# Designing an antibody Fv against a Paenibacillus DUF3892 protein

A tyrosine midway along a helix, offering both an aromatic face and a hydroxyl group, marks this site on a DUF3892 domain-containing protein from Paenibacillus. The binder is an antibody Fv. None of these designs has been made or tested: structures and binding effects alike are computed.

Target sequence: MDANRVIAVRVGPPETAEHHITHFKMESRAEMTQYEMIVYVQATPKTYYTYAGEKKTYLEIGRTVERVPYVRTHSDSTPDNNLLNLPRF

Starting design: VH: QVQLVQSGAEVKKPGSSVKVSCKASGGSSRNSIDHWVRQAPGQGLEWMGGILPFFGKADYNQRFKGRVTITADESTSTAYMELSSLRSEDTAVYYCARVEYSPDPDVLKVYWGQGTLVTVSS VL: DIVMTQTPLSLSVTPGQPASISCRSSQSLEAILDLNYLHWYLQKPGQSPQLLIYFASKRESGVPDRFSGSGSGTDFTLKISRVEAEDVGVYYCMQSLGMRWTFGQGTKLEIK

This is the structural model for those sequences.
Amino acid sequence: MDANRVIAVRVGPPETAEHHITHFKMESRAEMTQYEMIVYVQATPKTYYTYAGEKKTYLEIGRTVERVPYVRTHSDSTPDNNLLNLPRF
Amino acid sequence: QVQLVQSGAEVKKPGSSVKVSCKASGGSSRNSIDHWVRQAPGQGLEWMGGILPFFGKADYNQRFKGRVTITADESTSTAYMELSSLRSEDTAVYYCARVEYSPDPDVLKVYWGQGTLVTVSS
Amino acid sequence: DIVMTQTPLSLSVTPGQPASISCRSSQSLEAILDLNYLHWYLQKPGQSPQLLIYFASKRESGVPDRFSGSGSGTDFTLKISRVEAEDVGVYYCMQSLGMRWTFGQGTKLEIK
């Protein structure tokens, strides 16, 4: 059971973007708030991840236009919202 | 203001174990990582391991091969490092350090304990 | 593990003269938001390590402006524009990618 793998998300309204995610469920069963995940992603880069299909994708920090930080997955040139495609819990 | 206060110096015999405590006052464990670093006389700094104290998740320097156990007790705001099967080369000052993170990536807060001398001698 | 290599391992400096310490990592330390997870510490005799510079170039509160850090990726430099007597001690670079820390060997700075 991997404490570093995100397997599900809880999303708040309007539920259309990754910065609306409020909580993350880890494979280890731990729940993390967006705030906690931001802290740990910053502290230990290239540690927390999810799968998009078979592709392991690390979490990173983005900012809204208002410069509010949030957790996202990196995508080359196409936004794919990998976190929003995870199951809800 | 966060302060880290470590337990006092110890003299141990080879083959025994030592457990050093590090009590945090102030701050929050939910956004921190606690690290343990040692320094043998006249030598450099050597990382031993670290723990996410709120979650109890630890990671270790492979050089110690399971001789080190790092734990945290949230109820007392105290982290512990236990080193077993002591040898004379384990004589060192043992430091705890806490890094507190925030959502602002430009901010880093680091606090160090005063160090604990552990002497291993016959 | 990421290996950190410091040069020189010792410096003897006349007060008022500049000093420069180099640190090289075996892997790039650049990560989140283009920050370099490289930090500089000073350990004065008999004291715990003291943070001087974090994220390669950011000066910790209370650190004099004669200390500066630069570099990115794998090559980093700590500079002291004018060495003073209180600057004596051992300087360490340290990487903090992930939970694991790695220190350089240290550079002992002495006044002469």

Numbering runs sequentially along each chain. Binder residues carry VH or VL, and residues without a chain label belong to the target. Each step modifies the best design so far, called the reference.

## 1. VH Y101M + VL Y37F

This pair ranks worse than the start, which remains the reference. CDR-H3 gives up a ring and CDR-L1 a hydroxyl, but neither design docks reliably, so contacts cannot explain the decline.

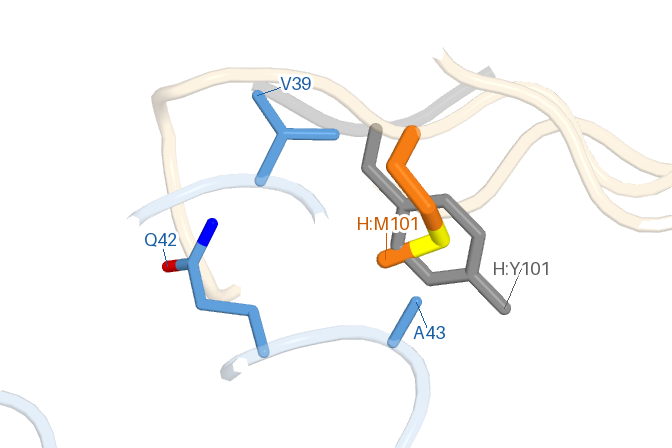
VH Y101M, with the old side chain gray, the new one orange, and target Val39, Gln42 and Ala43 blue. Here and below, any dashes link polar atoms that lie close in one sampled model; only those that persist from model to model count as bonds in the text.

## 2. VH F55W

Predicted affinity is about the same, and the change is dropped. The larger ring of VH Trp55 rests against Met32, though the uncertain starting pose allows no comparison of contacts.

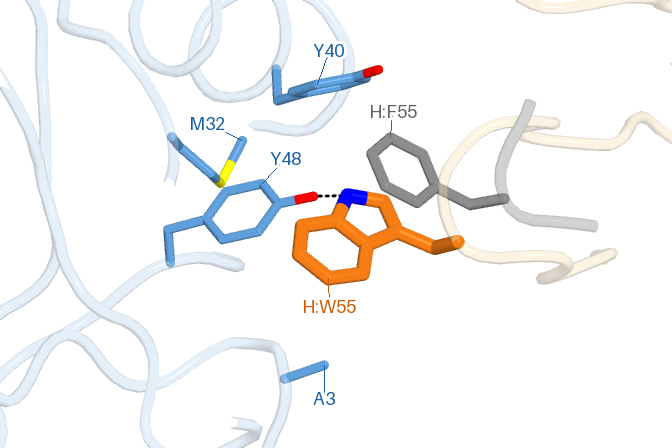
VH F55W near target Ala3, Met32, Tyr40 and Tyr48, with the old binder laid onto the new pose.

## 3. VH L52I + VH P103L

The modelled interface improves, and this design becomes the reference. A defined pose emerges, with VH Ile52 against Tyr40. VH Leu103 meets Tyr35 and Ile38, and its backbone hydrogen-bonds to Gln42. Replacing proline frees the backbone and extends the hydrophobic side chain, which plausibly suits this patch, but either change could supply the gain.

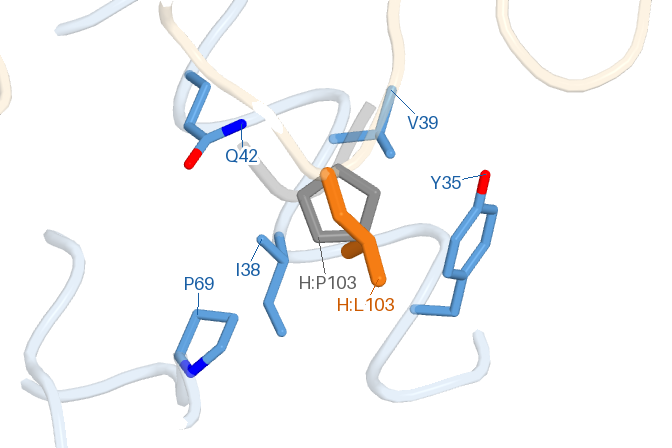
VH P103L with target Tyr35, Ile38, Val39, Gln42 and Pro69.

## 4. VH R30V + VH I52M

The prediction is level, so the reference stands. VH Val30 loses arginine's salt bridge with Glu36 but keeps the backbone hydrogen bond to Tyr40. VH Met52 contacts Tyr40 as isoleucine does. The salt bridge may be dispensable, unless methionine offsets its loss.

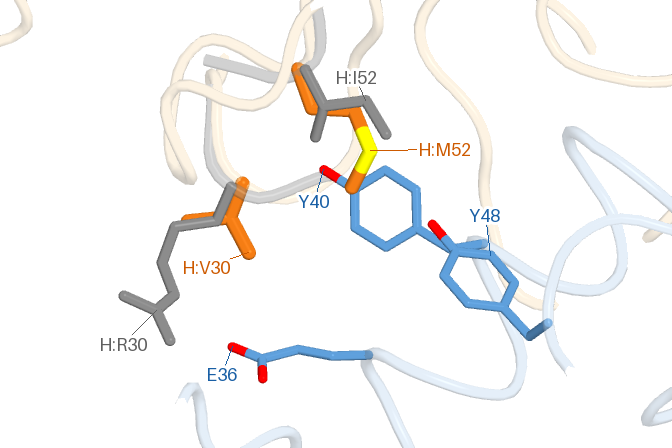
VH R30V + VH I52M beside target Glu36, Tyr40 and Tyr48.

## 5. VL M99I

This change ranks about the same and is not kept. Methionine and isoleucine both only graze Thr44, suggesting that this CDR-L3 position contributes little.

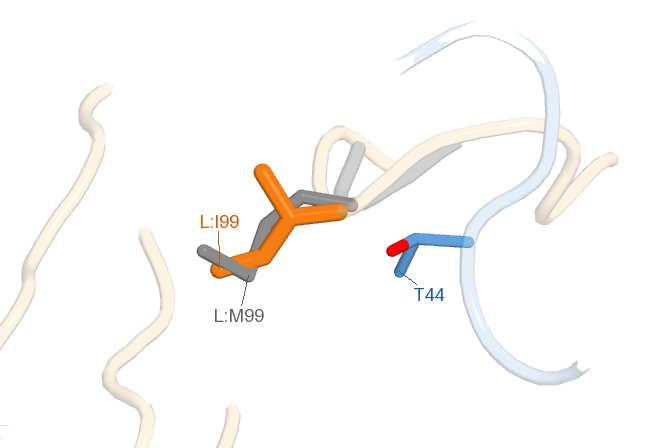
VL M99I next to target Thr44.

## 6. VH D104L + VL M99Y

Predicted affinity hardly moves, and the reference stays. VH Leu104 brushes Gln42, where aspartate has no lasting contact. VL Tyr99 still skims Thr44 and now also Thr47. Such glancing contacts probably bury too little surface to matter.

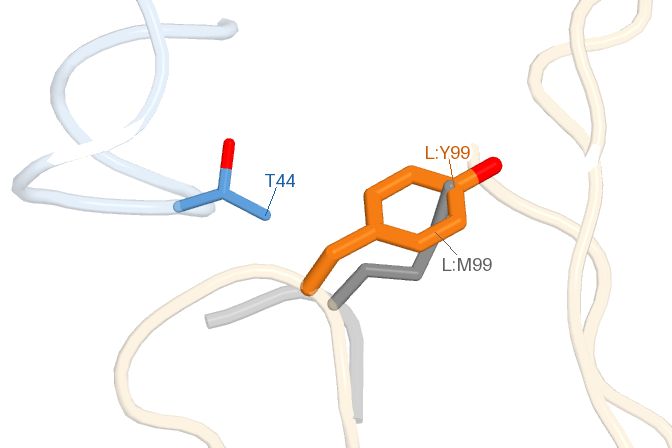
VL M99Y next to target Thr44.

## 7. VL S96N

The modelled interface is essentially unchanged, so serine stays. Both polar side chains make only faint contact with Ala43, whose methyl group offers no hydrogen-bonding partner.

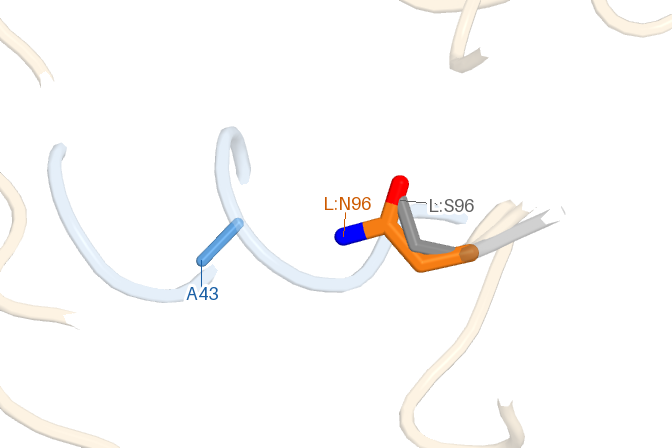
VL S96N beside target Ala43.

## 8. VH F54R + VL Y37N

The pair comes out far behind in the prediction and is discarded. In the reference, VH Phe54 lies against Glu36, while VL Tyr37 hydrogen-bonds to the Gln42 backbone and leans on Pro45. The variant has no dependable pose. Asparagine may be too short to replace tyrosine, but the arginine could also be responsible.

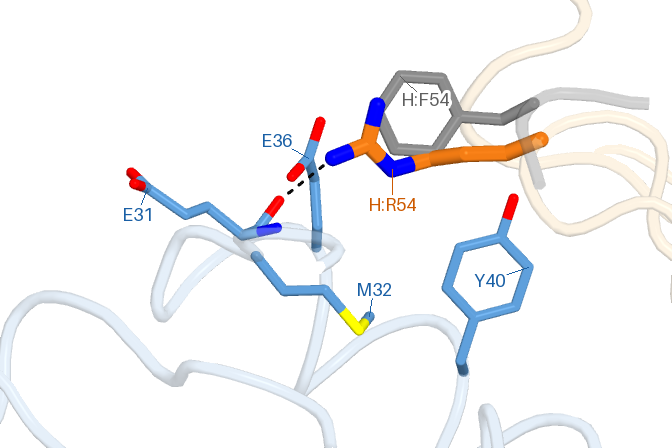
VH F54R with target Glu31, Met32, Glu36 and Tyr40.

## 9. VH N31Q + VL Y37W

Predicted affinity is lower, and the reference holds. The pose becomes uncertain, and with it the contacts of VH Asn31 with Val39 and VL Tyr37 with Gln42 and Pro45. Both replacements are larger, so crowding is possible at either.

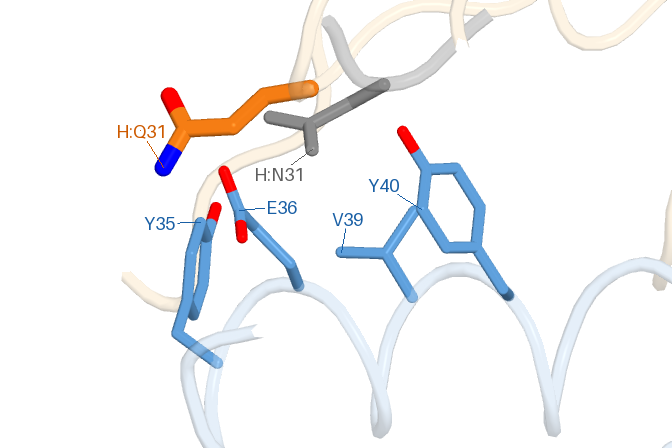
VH N31Q near target Tyr35, Glu36, Val39 and Tyr40.

## 10. VH A58T + VH D106E

This pair comes out ahead in the prediction, and both changes carry forward. One adds a branched, hydroxyl-bearing side chain and the other lengthens an acid. Neither position touches the target consistently, before or after, so contacts leave the gain unexplained.

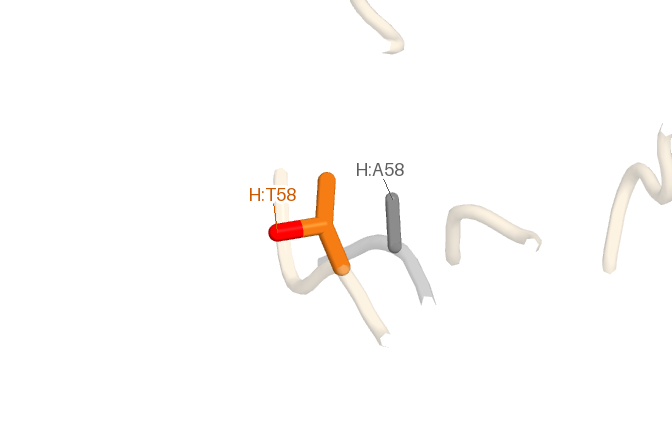
VH A58T, with no target residue close enough to draw.

## 11. VH F55L + VL I32Y

The design ranks alongside the reference and is set aside. VH Leu55 keeps Met32 but loses Tyr40, and VL Tyr32 keeps Gln42 and Ile61 but loses Pro45. VH Asn31 also leaves Val39. The contacts do not reveal why these losses are tolerated.

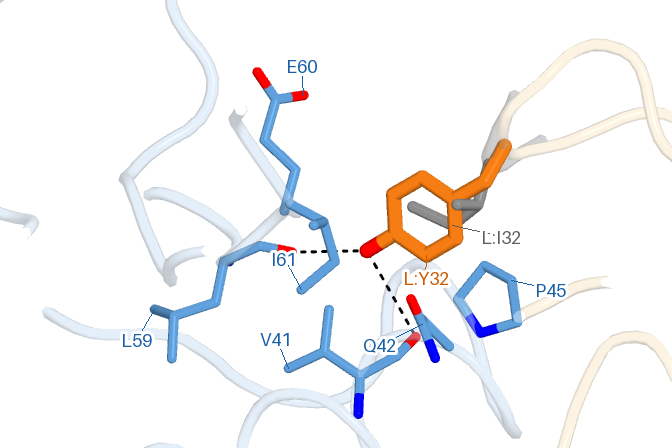
VL I32Y among target Val41, Gln42, Pro45, Leu59, Glu60 and Ile61.

## 12. VH N31L + VL Y37W

The modelled interface deteriorates sharply, and neither change is kept. As in step 9, no reliable pose preserves the contacts with Val39, Gln42 and Pro45. Tryptophan lacks tyrosine's hydroxyl and is a shared suspect, but both steps also replace VH Asn31.

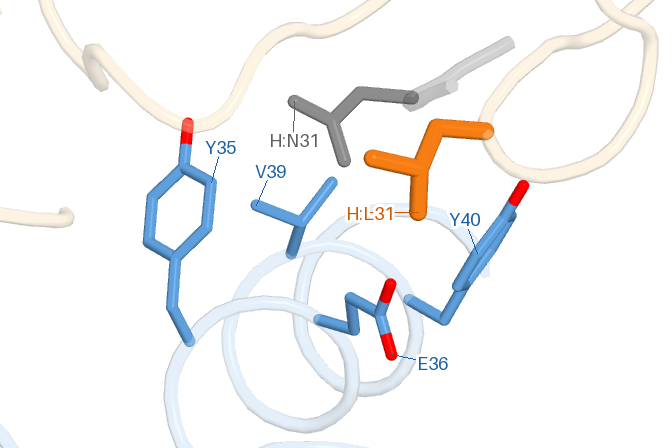
VH N31L near target Tyr35, Glu36, Val39 and Tyr40.

## 13. VH F54I

Predicted affinity is much higher, making this the new reference. Where phenylalanine presses against Glu36, VH Ile54 only brushes Glu36 and Tyr40. The gains appear nearby: VH Asn31 hydrogen-bonds to Tyr35, VH Ile33 meets Tyr40, and VH Lys57 hydrogen-bonds to Tyr48. A more compact side chain seems to let its neighbours settle closer.

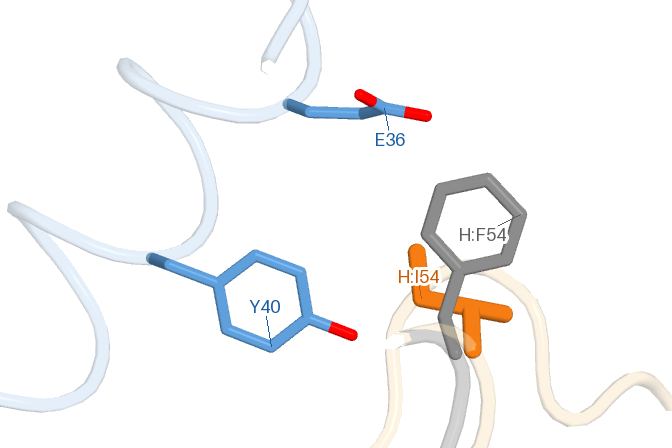
VH F54I beside target Glu36 and Tyr40.

## 14. VH L103N + VL L97M

The combination ranks worse and is dropped. Polar VH Asn103 retains Tyr35 but loses Ile38 and the backbone bond to Gln42, while VL Met97 has less contact with Pro45 than leucine does. VH Asn31 loses its Tyr35 bond, VH Ile33 leaves Tyr40, and VH Lys57 leaves Ala3. New contacts, including a salt bridge from VH Glu106 to Arg63, apparently do not compensate.

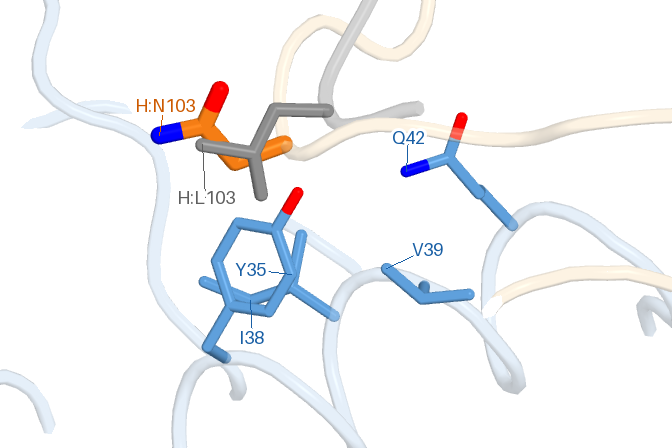
VH L103N with target Tyr35, Ile38, Val39 and Gln42.

## 15. VH L103I + VL A31M

Predicted affinity is much lower, so the reference stays. VH Ile103 preserves leucine's contacts, and VL Met31 keeps Pro45 while adding Lys46. However, VH Asn31 and VH Lys57 lose their bonds to Tyr35 and Tyr48, and a backbone bond to Tyr40 passes from VH Arg30 to VH Asn31. Either change might shift how the Fv sits.

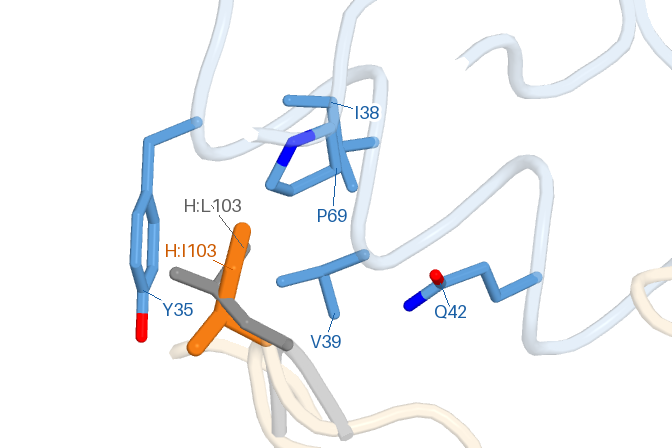
VH L103I with target Tyr35, Ile38, Val39, Gln42 and Pro69.

## 16. VH L103F

This change falls behind in the prediction, and leucine remains. VH Phe103 keeps Tyr35 and Ile38 and reaches Pro69, but its backbone bonds to Tyr35 instead of Gln42. Although VL Ile32 gains Glu60, VH Asn31 loses its Tyr35 bond and VH Ile33 leaves Tyr40. The ring appears too bulky to preserve the surrounding fit.

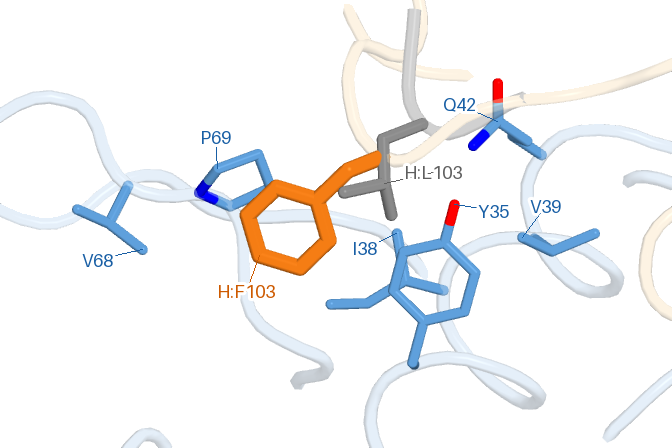
VH L103F among target Tyr35, Ile38, Val39, Gln42, Val68 and Pro69.

## 17. VH I54Y + VH Y101F

The pair ranks far worse and is discarded. VH Tyr54 gains a hydrogen bond to Glu36, and VH Phe101 adds Val39 and Tyr40 to its Ala43 contact. Yet Tyr40 loses VH Ile33 and the backbone bond from VH Ser32. Restoring a ring at VH 54 may undo step 13, though its effect is not isolated here.

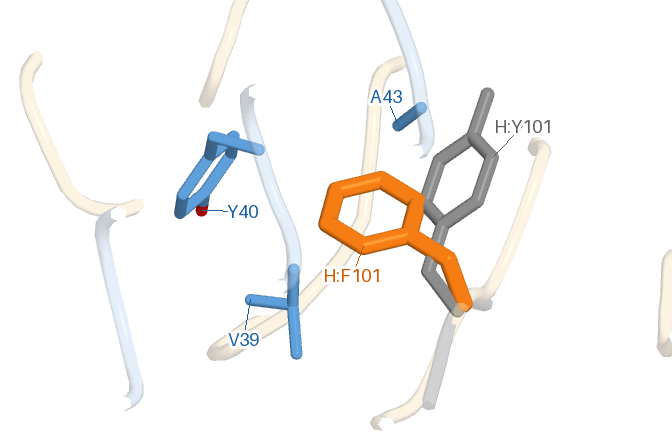
VH Y101F near target Val39, Tyr40 and Ala43.

## 18. VH T58A + VH L103P

With these reversions the modelled interface deteriorates greatly, and the reference stands. VH Pro103 keeps Tyr35 but loses Ile38 and the Gln42 bond. VH Ile33 leaves Tyr40, and VH Lys57 loses Ala3 and Tyr48. VH 58 has no steady contact either way, so proline seems the likelier cause, although step 10 cautions against dismissing such positions.

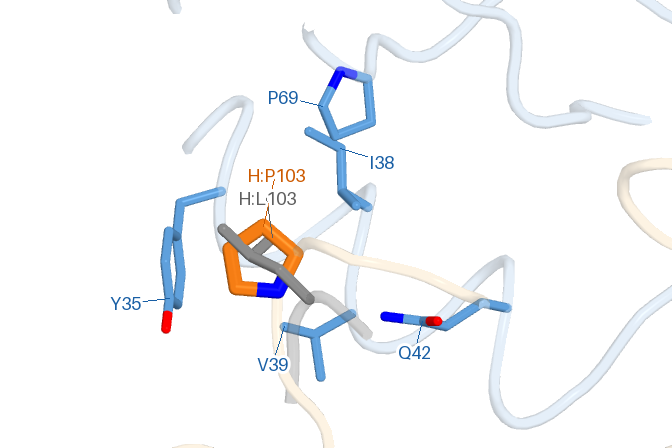
VH L103P with target Tyr35, Ile38, Val39, Gln42 and Pro69.

## What this target wants from a binder

The best design, from step 13, carries VH L52I + F54I + A58T + P103L + D106E, with VL unchanged. It ranks far better than the start, and its predicted interface is moderately confident.

Final design: VH: QVQLVQSGAEVKKPGSSVKVSCKASGGSSRNSIDHWVRQAPGQGLEWMGGIIPIFGKTDYNQRFKGRVTITADESTSTAYMELSSLRSEDTAVYYCARVEYSLDPEVLKVYWGQGTLVTVSS VL: DIVMTQTPLSLSVTPGQPASISCRSSQSLEAILDLNYLHWYLQKPGQSPQLLIYFASKRESGVPDRFSGSGSGTDFTLKISRVEAEDVGVYYCMQSLGMRWTFGQGTKLEIK

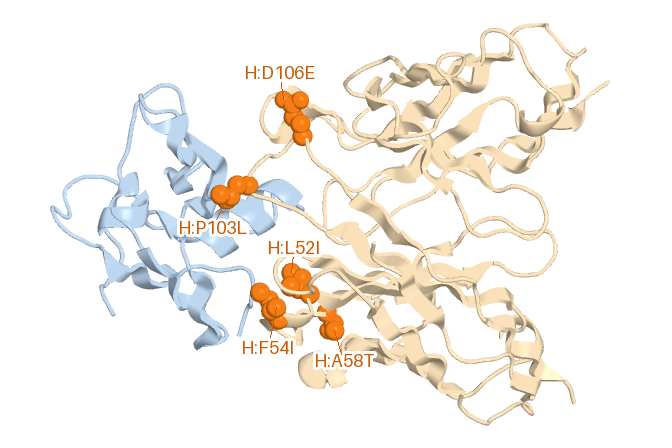
The final complex, with the target pale blue, the binder pale orange, and side chains that differ from the start as orange spheres.

The predictions favor hydrophobic contact along the target helix, supported by hydrogen bonds. VH Ile33, VH Ile52 and VH Phe55 surround Tyr40, which also bonds to the backbones of VH Arg30 and VH Ser32. Compact isoleucine is preferred at VH 54, apparently helping polar VH Asn31 and VH Lys57 bond to Tyr35 and Tyr48.

At VH 103, designs with leucine fare best. It covers Tyr35 and Ile38 while its backbone, like that of VH Ser102, bonds to Gln42. VL Tyr37 offers a hydrogen bond to the Gln42 backbone and a ring for Pro45, alongside nonpolar VL Ala31, VL Ile32 and VL Leu97.

The predictions disfavor bulky residues at VH 54 and phenylalanine at VH 103. Other replacements of VH Leu103, and those of VH Asn31, VH Tyr101 and VL Tyr37, also look risky, though that evidence comes from paired changes. Above all, they tend to favor preserving the network around the helix over adding contacts at its edge.